# A minibinder against a bacterial FKBP-type isomerase

The starting design is a 68-residue, three-helix minibinder that lays a long loop across its target, a probable FKBP-type peptidyl-prolyl cis-trans isomerase from bacteria.

Target sequence: MLKIQKLSIAALMVSAVISGQVFAEDNTFDEKAASYAVGTLMGSQMKDLVDSHKEVIKYDNARILDGLKDALEGKVDVRKDEKIQKTLESIEAKLVAASKAKAESIAKQAKEEGDKFRAEFAKGKDVKTTQSGLMYKIESAGKGDTIKSTDTVKVHYTGKLPNGKVFDSSVERGQPVEFQLDQVIKGWTEGLQLVKKGGKIQFVIAPELGYGEQGAGASIPPNSTLIFDVEVLDVNPKSEK

Starting design: SFYHFVIVSFFLQIGPENPEARKVFEEFLELERRVEEQERQPPIFKYKSPKDAPVEYFSLLVRMIKIK

The two are predicted to dock like this:
Amino acid sequence: MLKIQKLSIAALMVSAVISGQVFAEDNTFDEKAASYAVGTLMGSQMKDLVDSHKEVIKYDNARILDGLKDALEGKVDVRKDEKIQKTLESIEAKLVAASKAKAESIAKQAKEEGDKFRAEFAKGKDVKTTQSGLMYKIESAGKGDTIKSTDTVKVHYTGKLPNGKVFDSSVERGQPVEFQLDQVIKGWTEGLQLVKKGGKIQFVIAPELGYGEQGAGASIPPNSTLIFDVEVLDVNPKSEK
Amino acid sequence: SFYHFVIVSFFLQIGPENPEARKVFEEFLELERRVEEQERQPPIFKYKSPKDAPVEYFSLLVRMIKIK
């Protein structure tokens, strides 16, 4: 009697536990789903890497998966395998060479476009060129004291490439920019001293007076000519800081 | 980002006391800072912009994994 009751109670408890686990969906950790989620997280990052190299290296996704599997299983350690490290070095060499070749091609094209633009700009009415090669056109001279390179100036500006593409604009952001004049590119440092507070001036800045062969991020290629329209809103002498 | 996760992971695996790993890690942090500064600052300022950040990140990763 008692042994039969204990067995029946145990069988009911086992059935309830199994049934509860079957129906207790969000209360149990699903290790297979978690494993898949981790795989997709890493796979998405690997896809971004593969896509960023695709113009230089055509990876084989099946072989990437083979390498991932071997590493997960401990069959290979990238820090100890000299052959894998040498292969990674050869990938780096291809990426560096392609990056350099692309930068040289972009720099050549930017130089040619900029040289052409400056040649045409120089023909313009009211265009002046300084001894440094800065080209400018004053729309309004402004009033007050001569701006010095140590002054803090507040401006609105729009910067363009020779093809008319805007790479930066304080006007589009709706917020003026304030800076010490000797902390900006050479063409700005020289050019803003040509006007006074309230002045409006257009600069055409050869690469030597701008970012040269380095360029500036994705927006300003190496050897770019820069076009700026600048309005001086305020000037604060250094001694007032 | 992928490079931040992977480079930090290898740095910790090698050990932060390793002077070669620390140097690579410091160069990685400086590259991240320069990339962030480039995105935040108007391009009229004097600063040294990264030439090709994805390639520079990969080079730092290769240097990190080669440390013995």

Binder Ile44 sits among target Tyr157, Phe179, Val184, Trp188 and Phe228. The binder's helix 1 meets target Met42, Gln45, Leu49, Val78 and Arg79, while its helix 3 follows the target helix from Gln85 to Val96. All structures and outcomes here come from computation, not from measured affinities. Each design is made from, and compared with, the best so far, called the reference.

## The central loop and its flanks

The complex with Y3R/I44E/K46T/D52N is predicted to be far weaker than with the starting design. No reliable pose emerges, so the new contacts are unknown. Putting a carboxylate into the greasy pocket that holds binder Ile44 is the obvious suspect, though it is not tested alone.

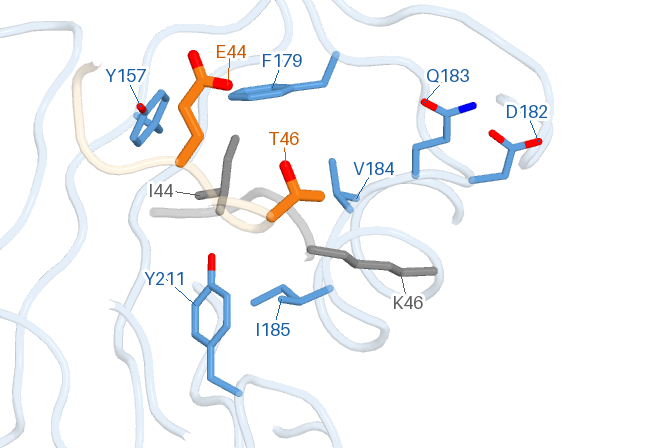
I44E and K46T near target Tyr157, Phe179, Gln183 and Val184, with old side chains gray, new ones orange and target residues blue. Each close-up shows one of several predicted models, with close polar atoms joined by dashes; only those that persist from model to model count as bonds in the text.

With H4Q/P43Y/I65V, predicted binding goes up. Binder Tyr43 keeps the proline's contacts with target Phe167, Asp168 and Ile220 and extends to Ala216 and Ser219, while its backbone hydrogen bond switches from Tyr211 to Asp168. The larger ring plausibly covers more surface, but binder Val65 also settles against target Val78, and Gln4 meets target Lys6. This becomes the reference.

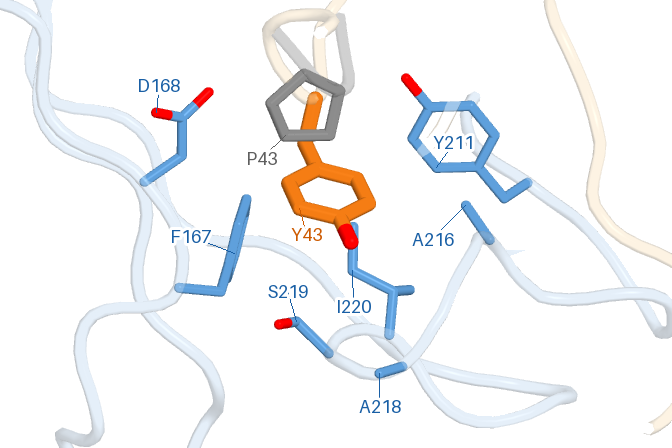
P43Y beside target Phe167, Asp168, Ala216, Ser219 and Ile220.

Per the model, E36H/P42D/Y47M/P50K probably lowers affinity sharply. Binder position 36 loses target Lys3, and positions 42 and 47 lose glancing contacts. That hardly explains so large a drop; removing two prolines may loosen the loop.

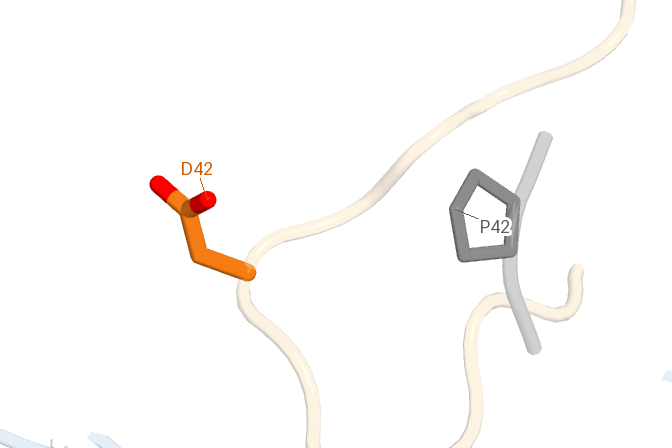
P42D, with the old binder laid onto the new pose and no target residue close enough to draw.

For Y47F/S49P, the computed call is improved binding. Binder Phe47 rests against target Tyr211, which the tyrosine only grazed, and Pro49 keeps the serine's contact with target Ala216. Shedding a hydroxyl may let the ring seat better, and proline may stiffen the loop. Both pass into the reference.

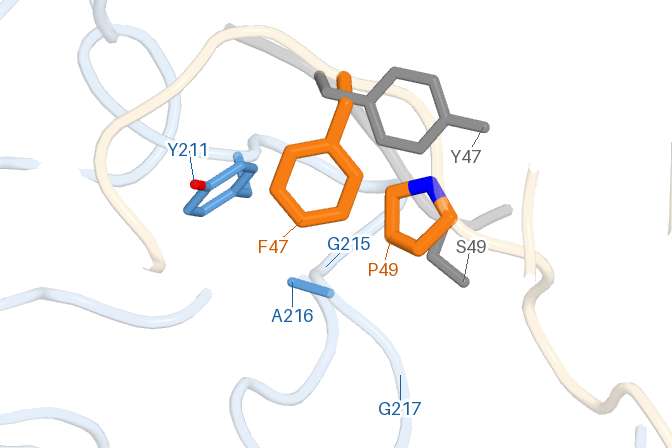
S49P and Y47F near target Tyr211 and Ala216.

The F25M/E39M/I44L/I67E variant is predicted to bind less tightly than the reference. Binder Leu44 gives up isoleucine's snug fit and its backbone hydrogen bond with target Ile185, suggesting that the pocket reads shape as well as hydrophobicity. Binder Glu67 also loses a backbone hydrogen bond to target Arg79, and neither methionine finds a steady partner.

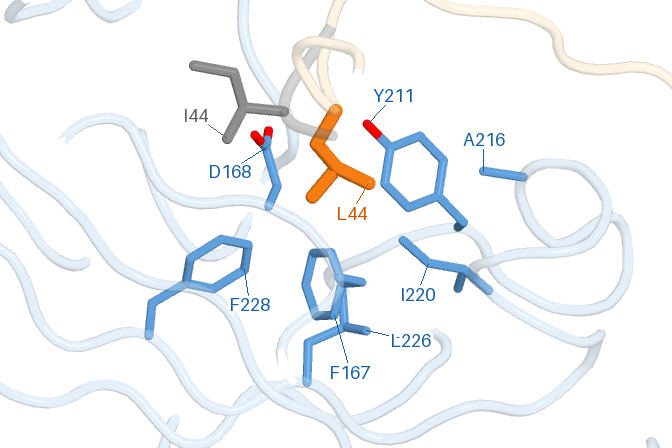
I44L among target Phe167, Tyr211, Ile220 and Phe228.

## Helix 1 and the loop's edges

On introducing F5M/F10L/Q13E/Q41W, modelled binding goes down. Binder residue 5 shifts from target Ala10 and Val14, its partners in the reference, to Met42 and Gln45. Binder Leu10 retains target Arg79 but loses Val78, perhaps for lack of a broad ring. Binder Glu13 forms a salt bridge with Arg79, though close to the like charge of target Asp77.

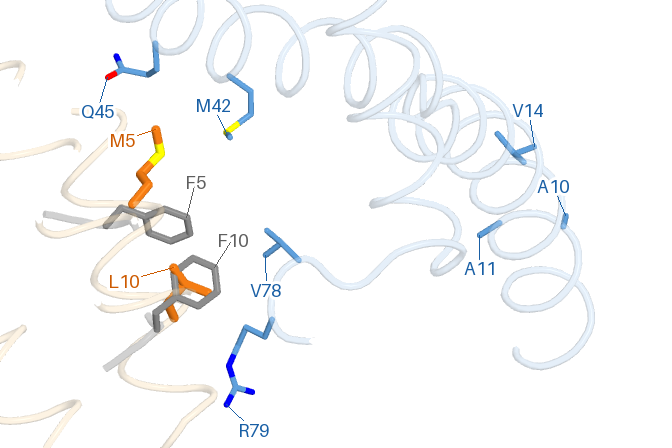
F5M and F10L near target Ala10, Val14, Met42, Gln45, Val78 and Arg79.

The model suggests that F5L/Y43W/I67A lowers affinity. Binder Trp43 keeps the tyrosine's partners and adds hydrogen bonds to target Phe167 and Tyr211, and Ala67 preserves its backbone bond. The cost may lie in binder Leu5 trading target Ala10 and Val14 for Gln45, or binder Phe47 leaving Tyr211.

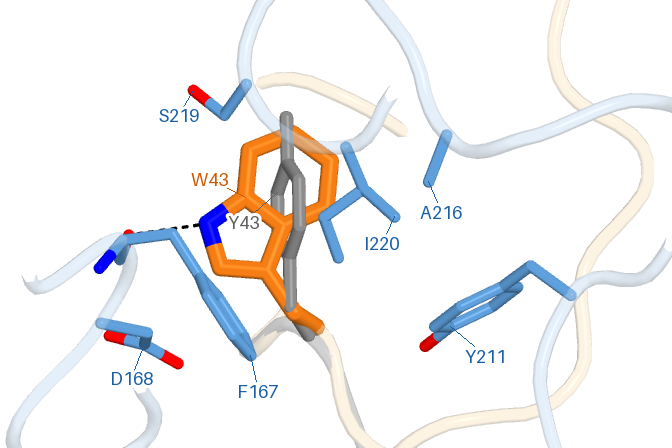
Y43W beside target Phe167, Asp168, Tyr211 and Ile220.

E36M/D52E comes out weakened in the prediction. Position 36 has no steady contact either way, but binder Glu52 loses the aspartate's hydrogen bond to target Ser99. One extra methylene may misplace the carboxylate and disturb the loop, since binder Phe47 and Pro49 also lose their contacts.

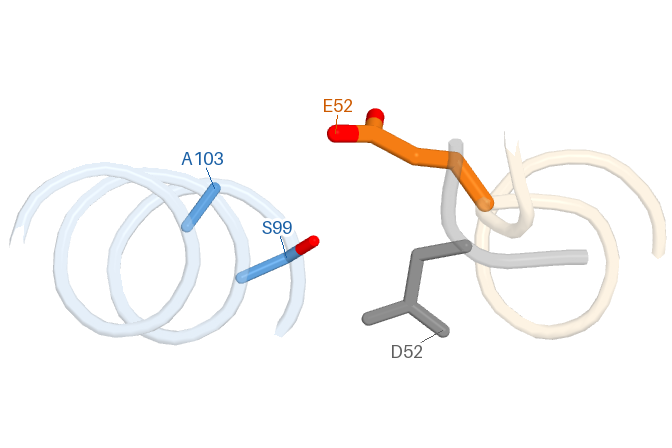
D52E near target Ser99 and Ala103.

## The helical contacts and the loop between them

The complex with F2L/F47L/V55E is expected to be much weaker. Binder Leu2 keeps phenylalanine's partners, whereas Leu47 only brushes target Tyr211. Binder Glu55 takes over the hydrogen bond to target Ser99 from Asp52, but places a charge against target Leu95 and Val96, probably a poor exchange for valine.

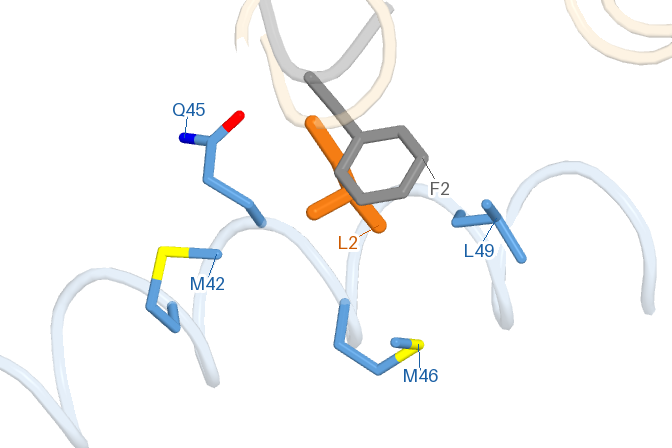
F2L against target Gln45, Met46 and Leu49.

With F2M/R40Q/V65I, predicted binding falls. Binder Met2 still meets target Gln45, Met46 and Leu49, Ile65 still meets target Val78, and position 40 stays off the interface. Apart from binder Lys66 leaving target Gln85, the contacts offer little explanation.

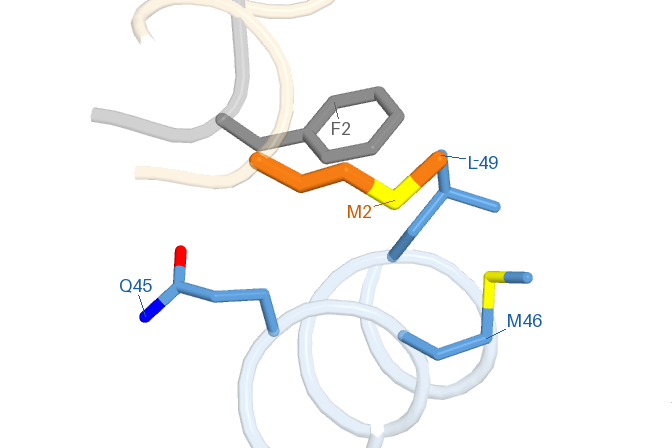
F2M against target Gln45, Met46 and Leu49.

According to the model, F5A/F10Y/Q13P/S59R probably cuts affinity severely. The variant has no trustworthy pose. Alanine removes a contacting ring, proline may break helix 1, and arginine replaces the binder serine that hydrogen-bonds to target Glu92. Any of these could contribute.

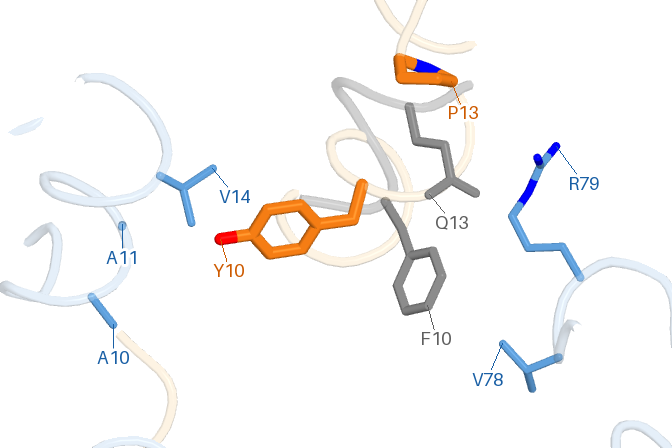
F10Y and Q13P, laid onto the earlier design's pose, near target Val78 and Arg79.

The computed call for F2W/F10M/I14S/Y43S is greatly weakened binding. Binder Trp2 keeps the same partners, but Met10 loses target Val78, and Ser14 swaps packing against target Arg79 for a hydrogen bond. Binder Ser43 gains hydrogen bonds while losing target Ala216, Ser219 and Ile220. The new polar contacts apparently cannot repay the lost packing.

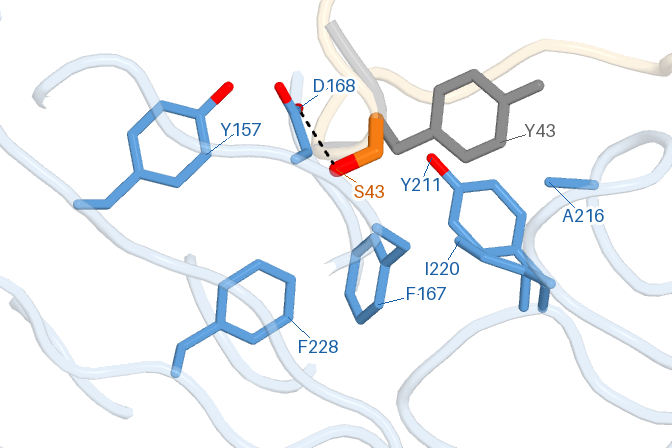
Y43S near target Phe167, Asp168, Ala216 and Ile220.

F10L/P49T is predicted to bind less tightly than the reference. Binder Leu10 again misses target Val78, and Thr49 only skims target Ala216, where proline sat firmly. Either loss could account for the result.

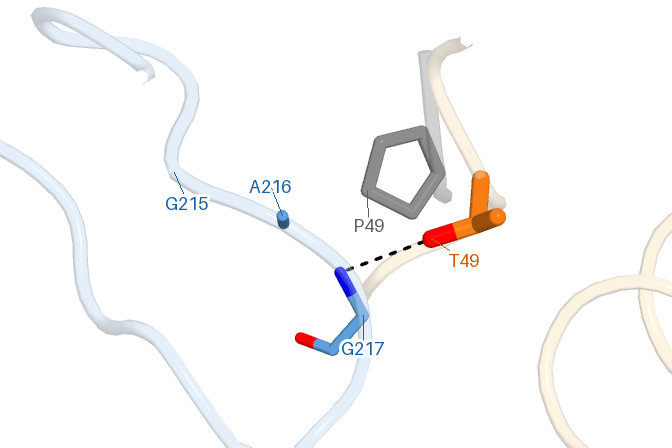
P49T beside target Gly215, Ala216 and Gly217.

With L12Y/I14Q/E36Q/V55I, modelled binding drops steeply. Binder Ile55 keeps target Leu95 and Val96, and positions 12 and 36 make little or no contact. Binder Gln14, however, nearly loses target Arg79, and Ile67 loses its backbone bond to that arginine, hinting that Ile14 helps organize this corner. Binder Phe47 also leaves target Tyr211.

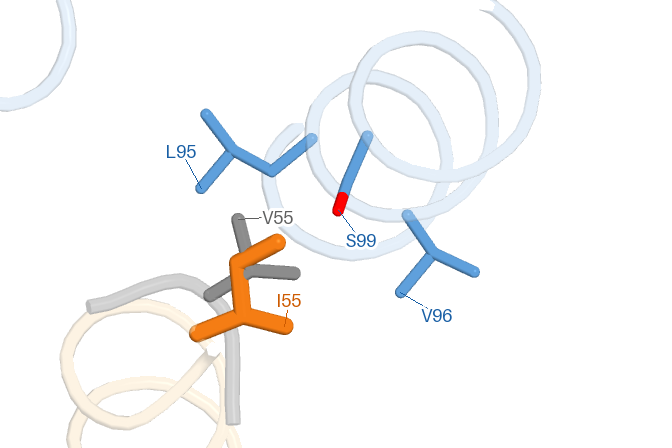
V55I against target Leu95, Val96 and Ser99.

## The loop around target Tyr211 and Gly217

Per the model, Q4F/Y43A/F45R/V65I probably reduces affinity. Like serine, alanine at binder position 43 cannot reach target Ala216, Ser219 or Ile220. Binder Arg45 gains a hydrogen bond to the backbone of target Glu178 but loses Val184, and Phe4 loses glutamine's contact with target Leu7. Thinner packing is again a plausible cause.

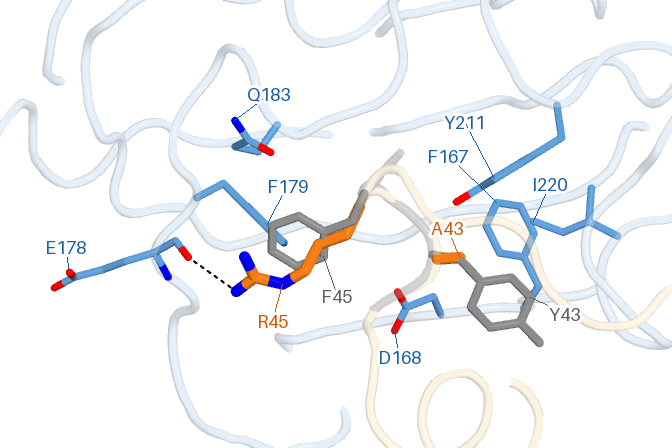
Y43A and F45R near target Phe167, Asp168, Glu178, Phe179 and Ile220.

For Q4H/Q13E/K51Y, the computed call is essentially unchanged binding, and the reference stays. Binder Glu13 again pairs with target Arg79 near Asp77, so attraction and repulsion may offset. Binder His4 loses target Leu7, and Tyr51 merely trades a fleeting contact with target Gln214 for others with Ser99 and Ala103.

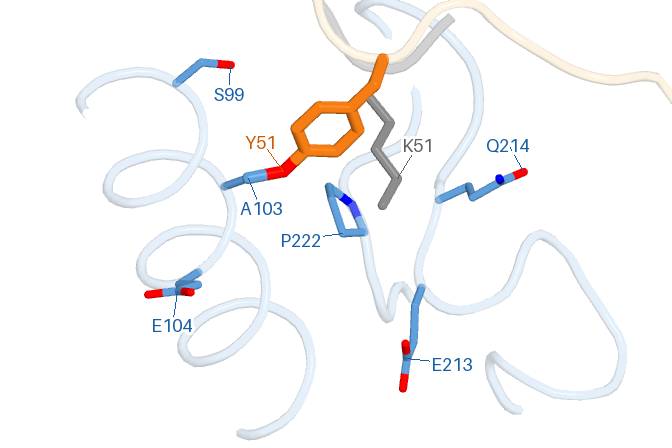
K51Y near target Ser99, Ala103 and Gln214.

The Q13E/E39K/P50V/K51N variant is predicted to bind more tightly than the reference. Binder Asn51 hydrogen-bonds to the backbone of target Gln214 and Gly217, a job well suited to a short amide. Nearby, binder Phe47 gains target Ala216 and Pro49 gains Gly215, while Lys39 and Val50 make little or no contact. Glu13 repeats a salt bridge already seen without an overall gain, so Asn51 is the likelier contributor, though it is not isolated. All four substitutions are kept.

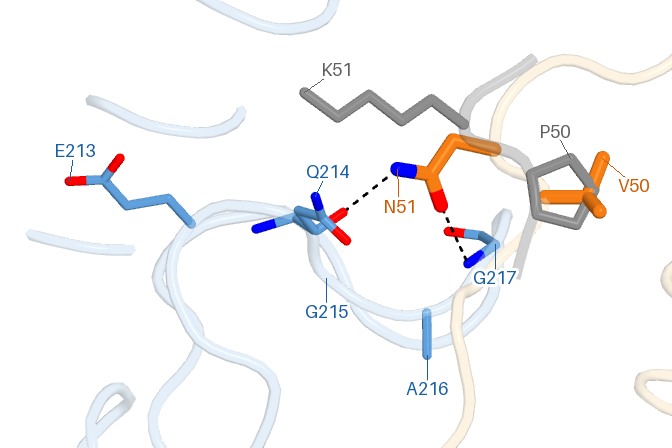
K51N and P50V beside target Gln214, Gly215, Ala216 and Gly217.

## What this target wants

That last design is the best overall, with a confidently modelled interface and far better predicted binding than the start. It carries H4Q/Q13E/E39K/P43Y/Y47F/S49P/P50V/K51N/I65V.

Final design: SFYQFVIVSFFLEIGPENPEARKVFEEFLELERRVEEQKRQPYIFKFKPVNDAPVEYFSLLVRMVKIK

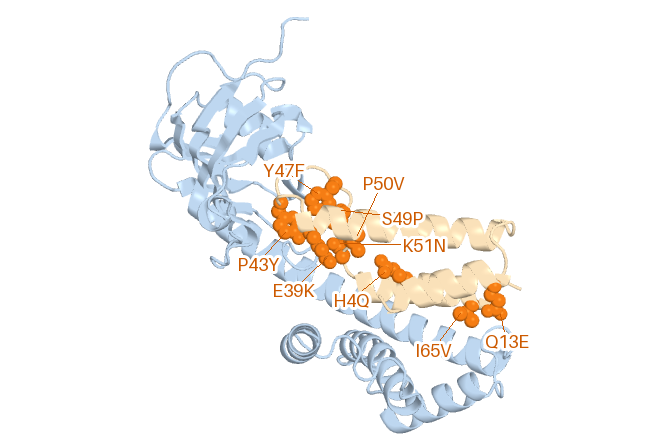
The whole final complex, with the target pale blue, the binder pale orange and side chains that differ from the start as orange spheres.

Because the substitutions come in groups, single-position preferences are inferences. In the binder's loop, the predictions favor isoleucine at 44 in the aromatic pocket, flanked by tyrosine at 43 and phenylalanine at 45. They also favor phenylalanine at 47 against target Tyr211, proline at 49, and short polar side chains at 51 and 52: asparagine for the target backbone and aspartate for target Ser99.

On the binder's helices, they favor phenylalanines at 2, 5 and 10, isoleucine at 14 against target Arg79, and valines at 55 and 65. Binder Phe58, Val62 and Lys66, the last paired with target Glu89, contact the target throughout the retained designs but are never varied.

The predictions argue against charge at binder positions 44 and 55, small side chains at 43, proline within helix 1, and trading hydrophobic packing for extra hydrogen bonds.